Substitutions in a minibinder against a Weissella DUF2513 protein

The target is a DUF2513 domain-containing protein from Weissella: MKLLEDNVRSVLLDMEDHMKLHEDWQNRDLMDASERTKINIDDYVYTIDNLLDGGYILGKRLGTMGDGDIYMIKSLSFSGHQFLDTVRSPEIWRQTKNVTSKVGSVTVEILSQVATNIISKQLGLN

The starting minibinder is: MLEERAKKVLEEFKRKNPNKSKFEASYLYSFVLSEKLKGGDPSDEQIREIIREARRLWRRIKRSQQ

A model of the two together, with the target as the first chain:
């Protein structure tokens, strides 16, 4: 299964908009978010897994030995907020995707690096 | 009762999500987890025990619908 760039940004934006302080998201909340973002549930969960593995969201994933995983998501992490801030602008995001389309496989780390470089260039910091 | 509520939750899930049957079990487990946890910061073992209880409930519901 392939990580889709737009799903990474959309999932994080939706979490920022809808997660409330002291409210964990569980499987029911993820299904609601999948419908809200119009990302099919398989791609949505794959995106969540990559965000958890990369440390961009804080939470737990517990296996059920063949009945699917249980999720308990607490919040965006510090790194998650930083990433989202770098790609929040539609202009920066468009440019980020233009660069990453040349690389093949995409990770959240690559998206973050490219977006940061674009911002640095626009600010004249290179 | 938890079992009666769980049956209603699954009926509503199936009605709203007819093509998502592979998510039924974990959806029920999440419901039971929410019902048993009333805030706090449970340990992984506490969560797993509740999931085991939810799986037994899931199996009972599945058998009663055959």
């Amino acid at each position: 299964m392939k990580l889709l760039e737009d799903n990474v940004r959309s999932v994080l934006l939706d979490m920022e908009d809808h997660m409330k302080l002291h409210e964990d998201w569980q499987n029911r909340d993820l299904m609601d978010a999948s419908e809200r973002t119009k990302i099919n549930i398989d791609d949505y969960v794959y995106t969540i897994d990559n965000l958890l593995d990369g440390g961009y969201i804080l939470g737990k994933r517990l296996g059920t030995m063949g009945d699917g995983d249980i999720y308990m998501i607490k919040s965006l992490s510090f790194s998650g907020h930083q990433f989202l801030d770098t790609v929040r602008s539609p202009e920066i995001w468009r440019q980020t995707k233009n660069v990453t389309s040349k690389v093949g496989s995409v990770t959240v780390e690559i998206l973050s690096q490219v977006a940061t470089n674009i911002i640095s260039k626009q600010l004249g910091l290179n | 009762m938890l079992e009666e509520r769980a049956k209603k939750v699954l009926e509503e899930f199936k009605r709203k999500n007819p093509n998502k049957s592979k998510f039924e079990a974990s959806y029920l487990y999440s419901f039971v987890l929410s019902e048993k946890l009333k805030g706090g910061d449970p340990s992984d073992e506490q969560i797993r025990e509740i999931i085991r209880e939810a799986r037994r409930l899931w199996r009972r519901i599945k058998r009663s619908q055959q």

All structures here are predicted, and every outcome is computed from them rather than measured.

Trial 1, F23V, is predicted to be deleterious. In the starting design, our template until something beats it, F23 in helix 2 rests against target I41. Valine is also hydrophobic but much shorter, so it may not reach that surface. The variant cannot be placed reliably on the target.

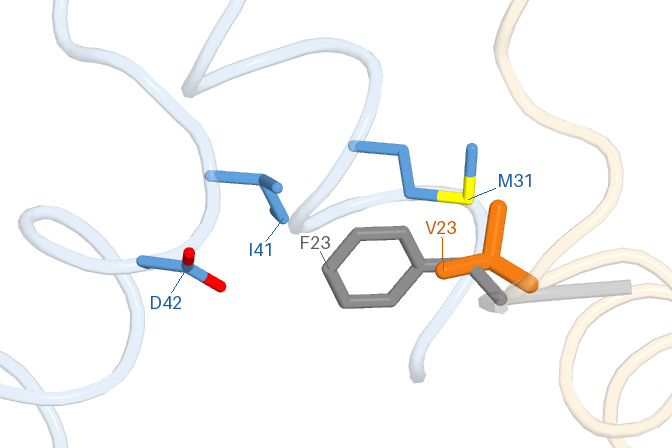
F23V near target M31, I41 and D42, with the old side chain gray, the new one orange and target residues blue. In every panel, a dashed line is a polar contact in that particular model; the text counts only contacts that most of the models share.

Trial 2 combines F13A, A25S and F31Y and comes out behind in the prediction. Binder F13 in helix 1 covers target M31, while in helix 2, A25 meets target D67 and F31 grazes target R28. Removing a ring from the methionine could be costly, but the variant's placement is uncertain and no substitution is isolated.

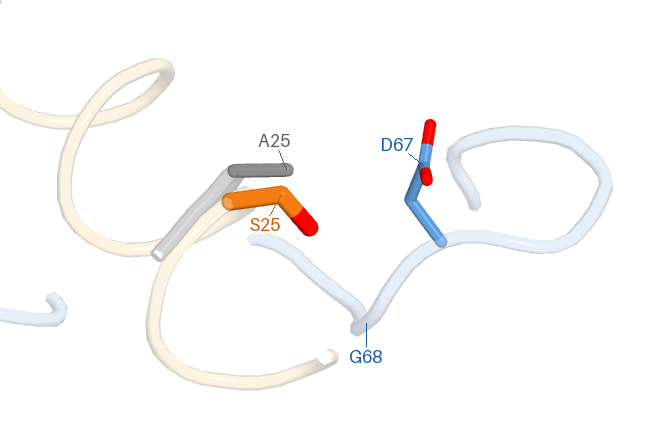
A25S beside target D67 and G68.

In trial 3, S26H with F31W, the modelled interaction gets weaker. Binder S26 in helix 2 lies just within reach of target N27, D67, D69 and I70. Both substitutions add bulk and may crowd the interface, though there is no dependable complex to inspect.

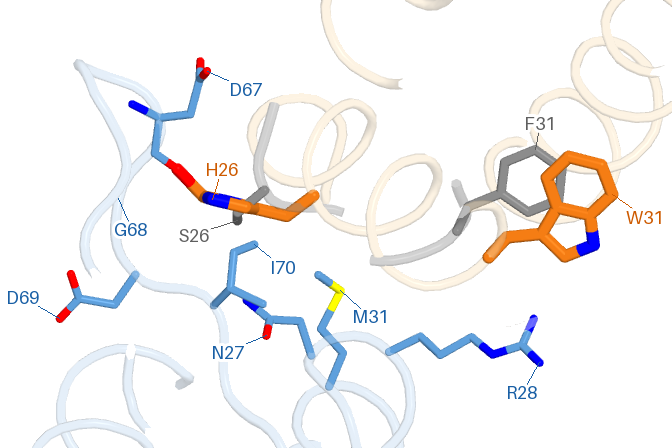
S26H and F31W among target N27, R28, M31 and D67 through I70.

Trial 4, with Y27E, F31L and I51V, is expected to hurt. Binder Y27 in helix 2 lies across target R28 and M31, and I51 in helix 3 touches target I70. All three substitutions remove nonpolar surface, a plausible cost, but the variant finds no convincing binding position.

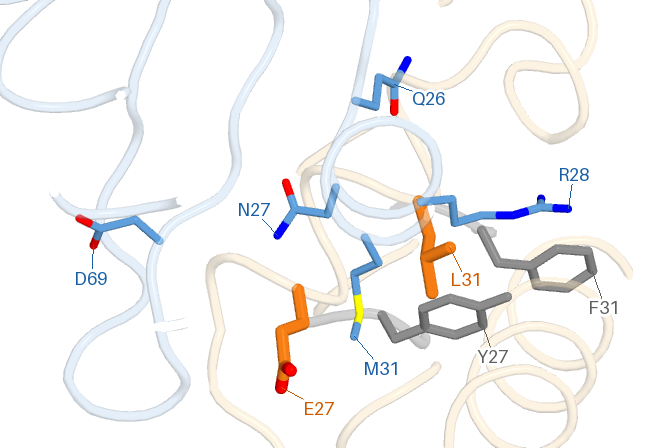
Y27E and F31L overlaid on the template's pose, with target Q26, N27, R28, M31 and D69.

Trial 5, L33Y, is predicted to be neutral. This helix 2 leucine contacts target M72, and tyrosine reaches target L62 and I70 as well. Other contacts form too, but binder S30 loses its hydrogen bond to target Q26, and R55 its salt bridge to target D67. Gains and losses may cancel, and the template keeps leucine.

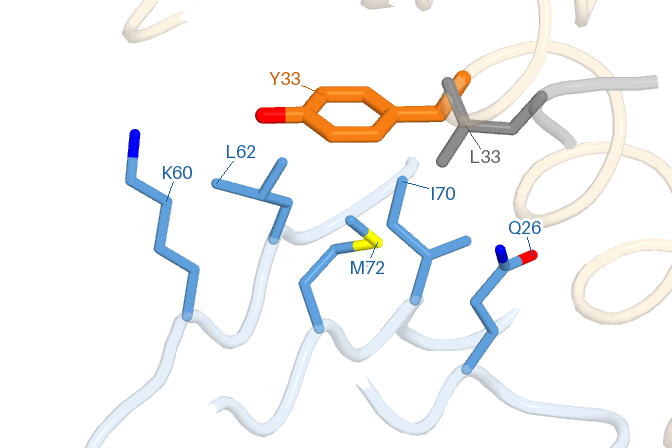
L33Y with target Q26, K60, L62, I70 and M72.

With K20E, F23L and S30Y in trial 6, the modelled interaction gets much weaker. Binder loop residue K20 pairs with target E35, which glutamate would tend to repel. Tyrosine may not fit where S30 hydrogen-bonds to target Q26 and the N27 backbone, and leucine removes the ring from target I41. Without a trustworthy pose, these remain possibilities.

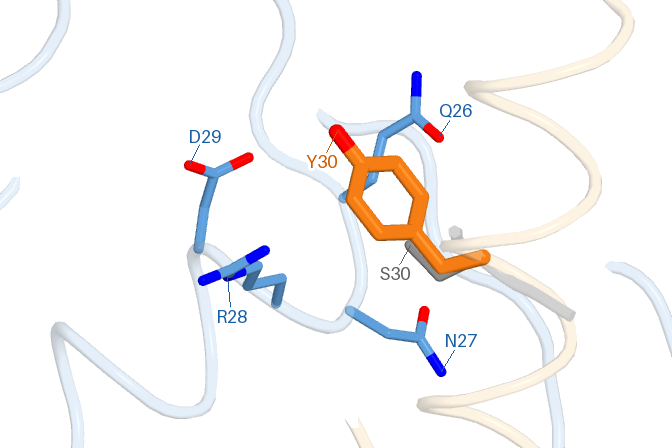
S30Y beside target Q26, N27, R28 and D29.

Trial 7, A25D with S34R, is expected to help. In helix 2, S34 only brushes target Q26, whereas arginine forms a salt bridge with target D29. That may outweigh placing D25 near the equally negative target D67. Binder K16 also takes over from K20 as the partner of target E35. Both substitutions enter the template.

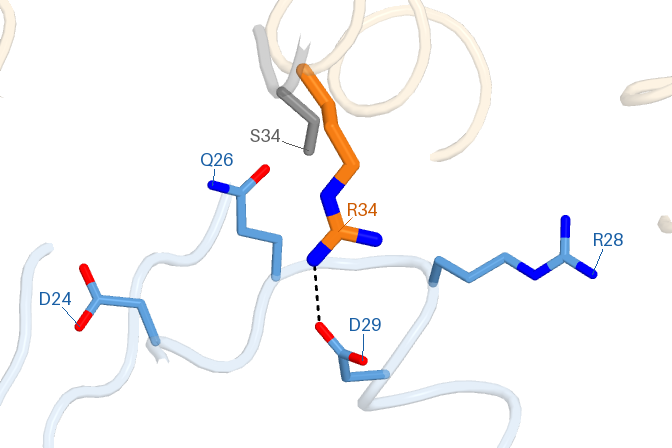
S34R near target D24, Q26, R28 and D29.

K16R, in trial 8, comes out ahead in the prediction and is kept. The helix 1 lysine lies against target M31 and pairs with target E35. Arginine does both and adds a salt bridge to target D32, probably because its broad guanidinium group can serve neighboring carboxylates.

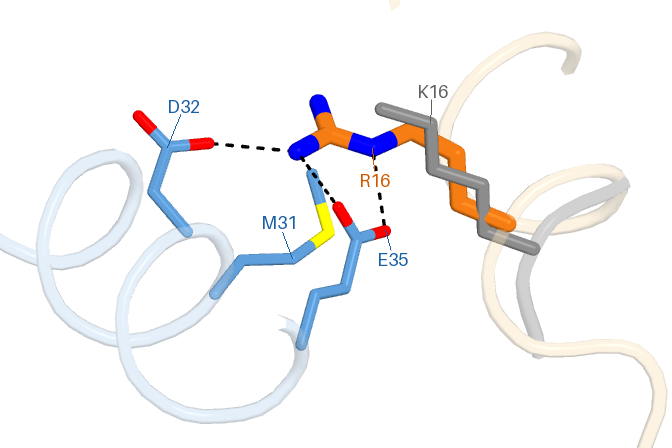
K16R with target M31, D32 and E35.

Trial 9 brings F31E, D41E and R55K, together predicted to be beneficial. Binder F31 has no stable partner, but glutamate forms a salt bridge with target R28. In helix 3, R55 leans on target M65, while lysine hydrogen-bonds to the target's T64 and M65 backbone and pairs with its D67. Either could explain the gain. Binder loop position 41 has no lasting contact before or after. All three join the template.

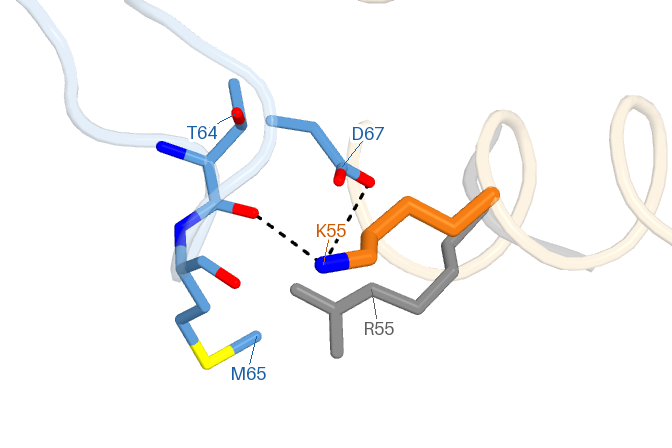
R55K beside target T64, M65 and D67.

Trial 10, K38E, is predicted to be strongly deleterious. Neither side chain at this binder loop position makes a persistent target contact. Elsewhere, binder N17 leaves target I41, and S21 and K22 lose hydrogen bonds to target D42. Charge reversal may be unfavorable against this acidic site, but local contacts do not explain the result.

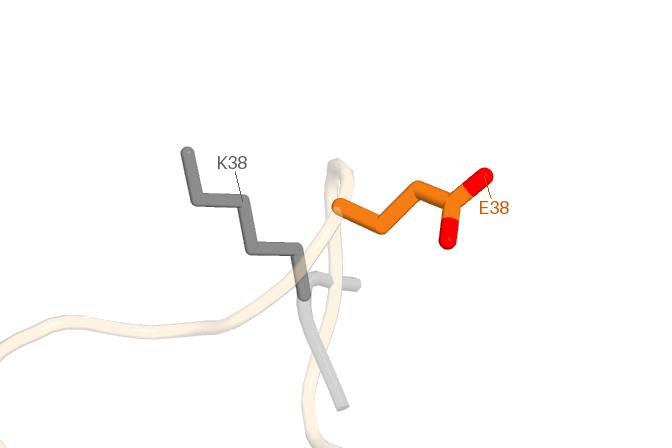
K38E with the old binder overlaid on the new pose and no target residue close enough to draw.

Trial 11 makes N17I, D25Y and Y27M and falls far behind in the prediction. Binder loop position 17 switches from target I41 to M31, while Y25 and M27 keep their predecessors' neighbors. Binder K22 loses its backbone hydrogen bond to target D42, and F23 leaves target L30. A disturbed loop may outweigh relieving the repulsion at target D67.

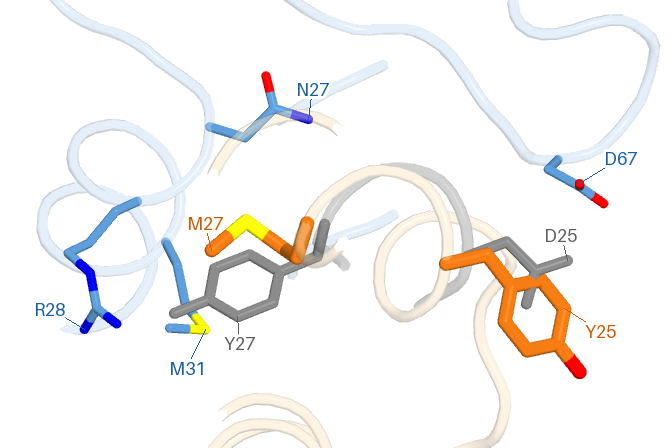
Y27M and D25Y with target N27, R28, M31 and D67.

In trial 12, K20P, D25A and R59Y make the modelled interaction stronger. Restoring A25 removes a negative charge beside target D67. In helix 3, Y59 touches and hydrogen-bonds to that same aspartate, where R59 had no regular partner. P20, like the lysine, only skims target D42. Better surroundings for target D67 are a likely reason, and all three substitutions carry forward.

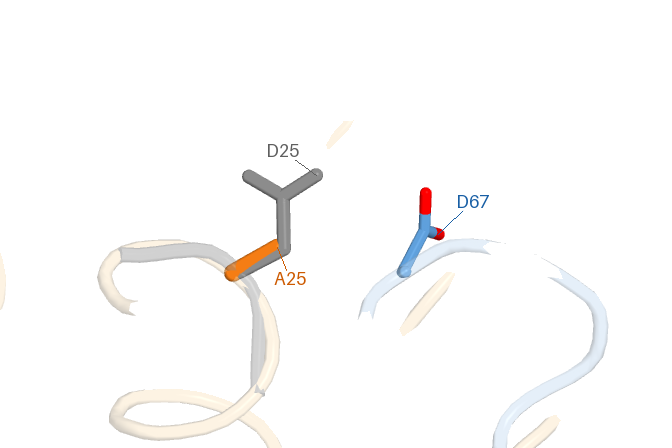
D25A next to target D67.

Trial 13, F13L with N17Y, is expected to hurt considerably. Binder L13 still meets target M31, but Y17 gives up target I41 for that methionine, which binder R16 no longer touches. The K22 bond to target D42 also goes. The resemblance to trial 11 suggests position 17 matters, without isolating it.

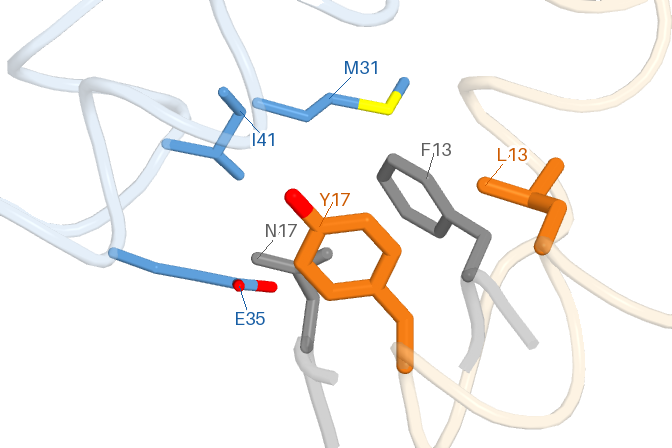
N17Y and F13L around target M31, E35 and I41.

Y29Q, E31S and L33A, in trial 14, leave the modelled interaction far weaker. Binder Y29 in helix 2 sits against target T64, D67 and I70 and hydrogen-bonds to the aspartate. E31 pairs with target R28, and L33 touches target I70. The smaller replacements probably sacrifice both packing and charge pairing, though no reliable arrangement emerges.

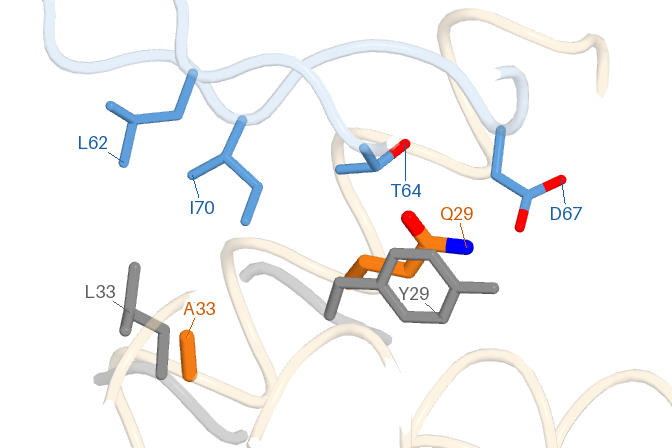
Y29Q and L33A overlaid on the template's pose, with target L62, T64, D67 and I70.

Trial 15, N17H with S26H, comes out far behind in the prediction. Binder S26 nestles against target G68 and D69, bonding to the latter's backbone. Histidine bonds to target N27 and the D67 backbone, and the binder shifts. H17 trades target I41 for M31 and E35, and the loop's bonds to target D42 disappear. The new hydrogen bonds apparently do not compensate.

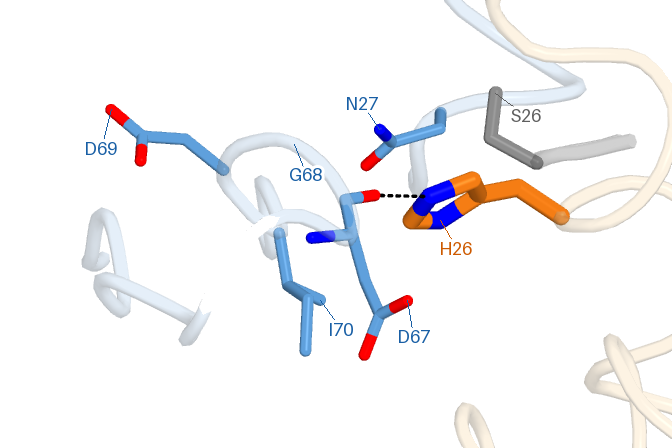
S26H with the old binder overlaid on the new pose, near target N27 and D67 through I70.

Trial 16, F23N, is predicted to be deleterious. Binder F23 now sits among target N27, L30, I41, V45 and Y71, whereas asparagine merely grazes target G68. The preceding binder loop also lets go of target I41 and D42. Together with F23V, this suggests the largely nonpolar patch needs a large hydrophobic side chain.

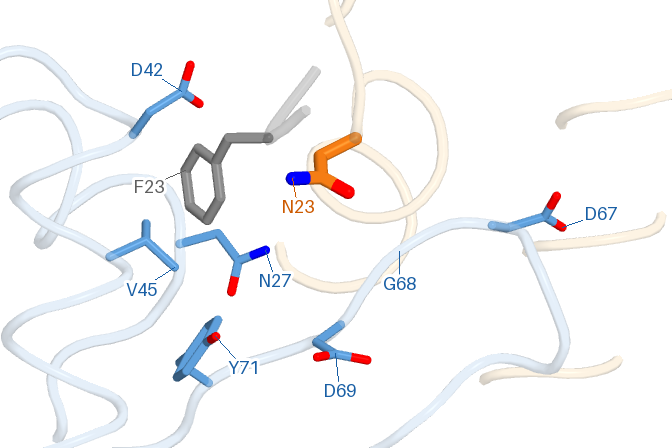
F23N with target N27, D42, V45, D67, G68, D69 and Y71.

In trial 17, I51E, K55F and Y59W weaken the modelled interaction. Binder E51 gains a hydrogen bond to the target M65 backbone but leaves target I70. F55 cannot make lysine's polar contacts, and W59 has no consistent partner. Binder A25 and Y29 also part from target D67, so abandoning that aspartate is a plausible cause.

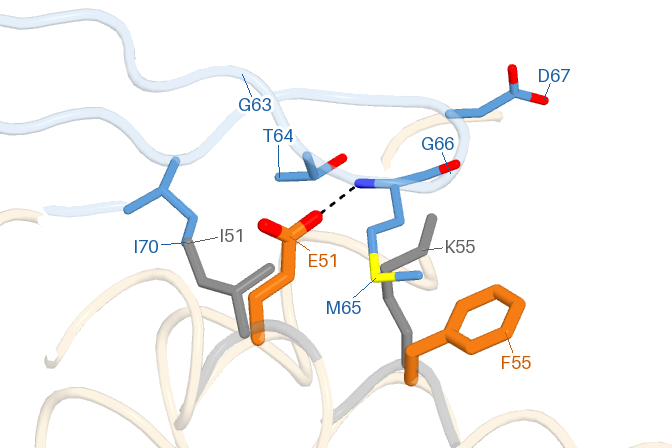
I51E and K55F beside target G63 through D67 and I70.

The best design is the template from trial 12, which is far ahead of the start in the prediction and carries K16R, K20P, F31E, S34R, D41E, R55K and R59Y: MLEERAKKVLEEFKRRNPNPSKFEASYLYSEVLREKLKGGEPSDEQIREIIREAKRLWYRIKRSQQ

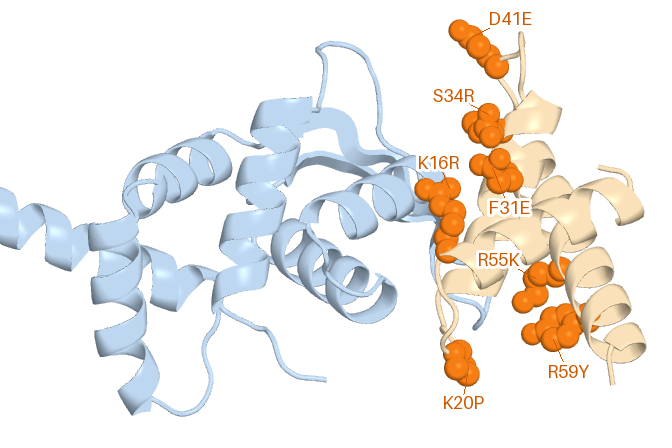
The final complex, with the target pale blue, the binder pale orange and side chains that differ from the start as orange spheres.

Against this target, the predictions favor a hydrophobic center bordered by matched charges. Single substitutions give the clearest support to phenylalanine at binder position 23, against target L30, I41, V45 and Y71, and arginine at 16, spanning target D32 and E35. Combined substitutions suggest keeping aromatic F13 and Y27 over target M31, and Y29, L33 and I51 around target I70, although position 33 also tolerates tyrosine. They also point to an acid at 31 for target R28, and to the hydrogen-bond donors Y29, K55 and Y59, plus a small neutral residue at 25, around target D67.

The predictions disfavor shrinking binder F23, reversing the charge of K38 and stripping target D67 of its partners. With less certainty, they also argue against bulkier residues at binder positions 17, 26 and 30, and for preserving the hydrogen bonds from the binder's S21 and K22 loop to target D42.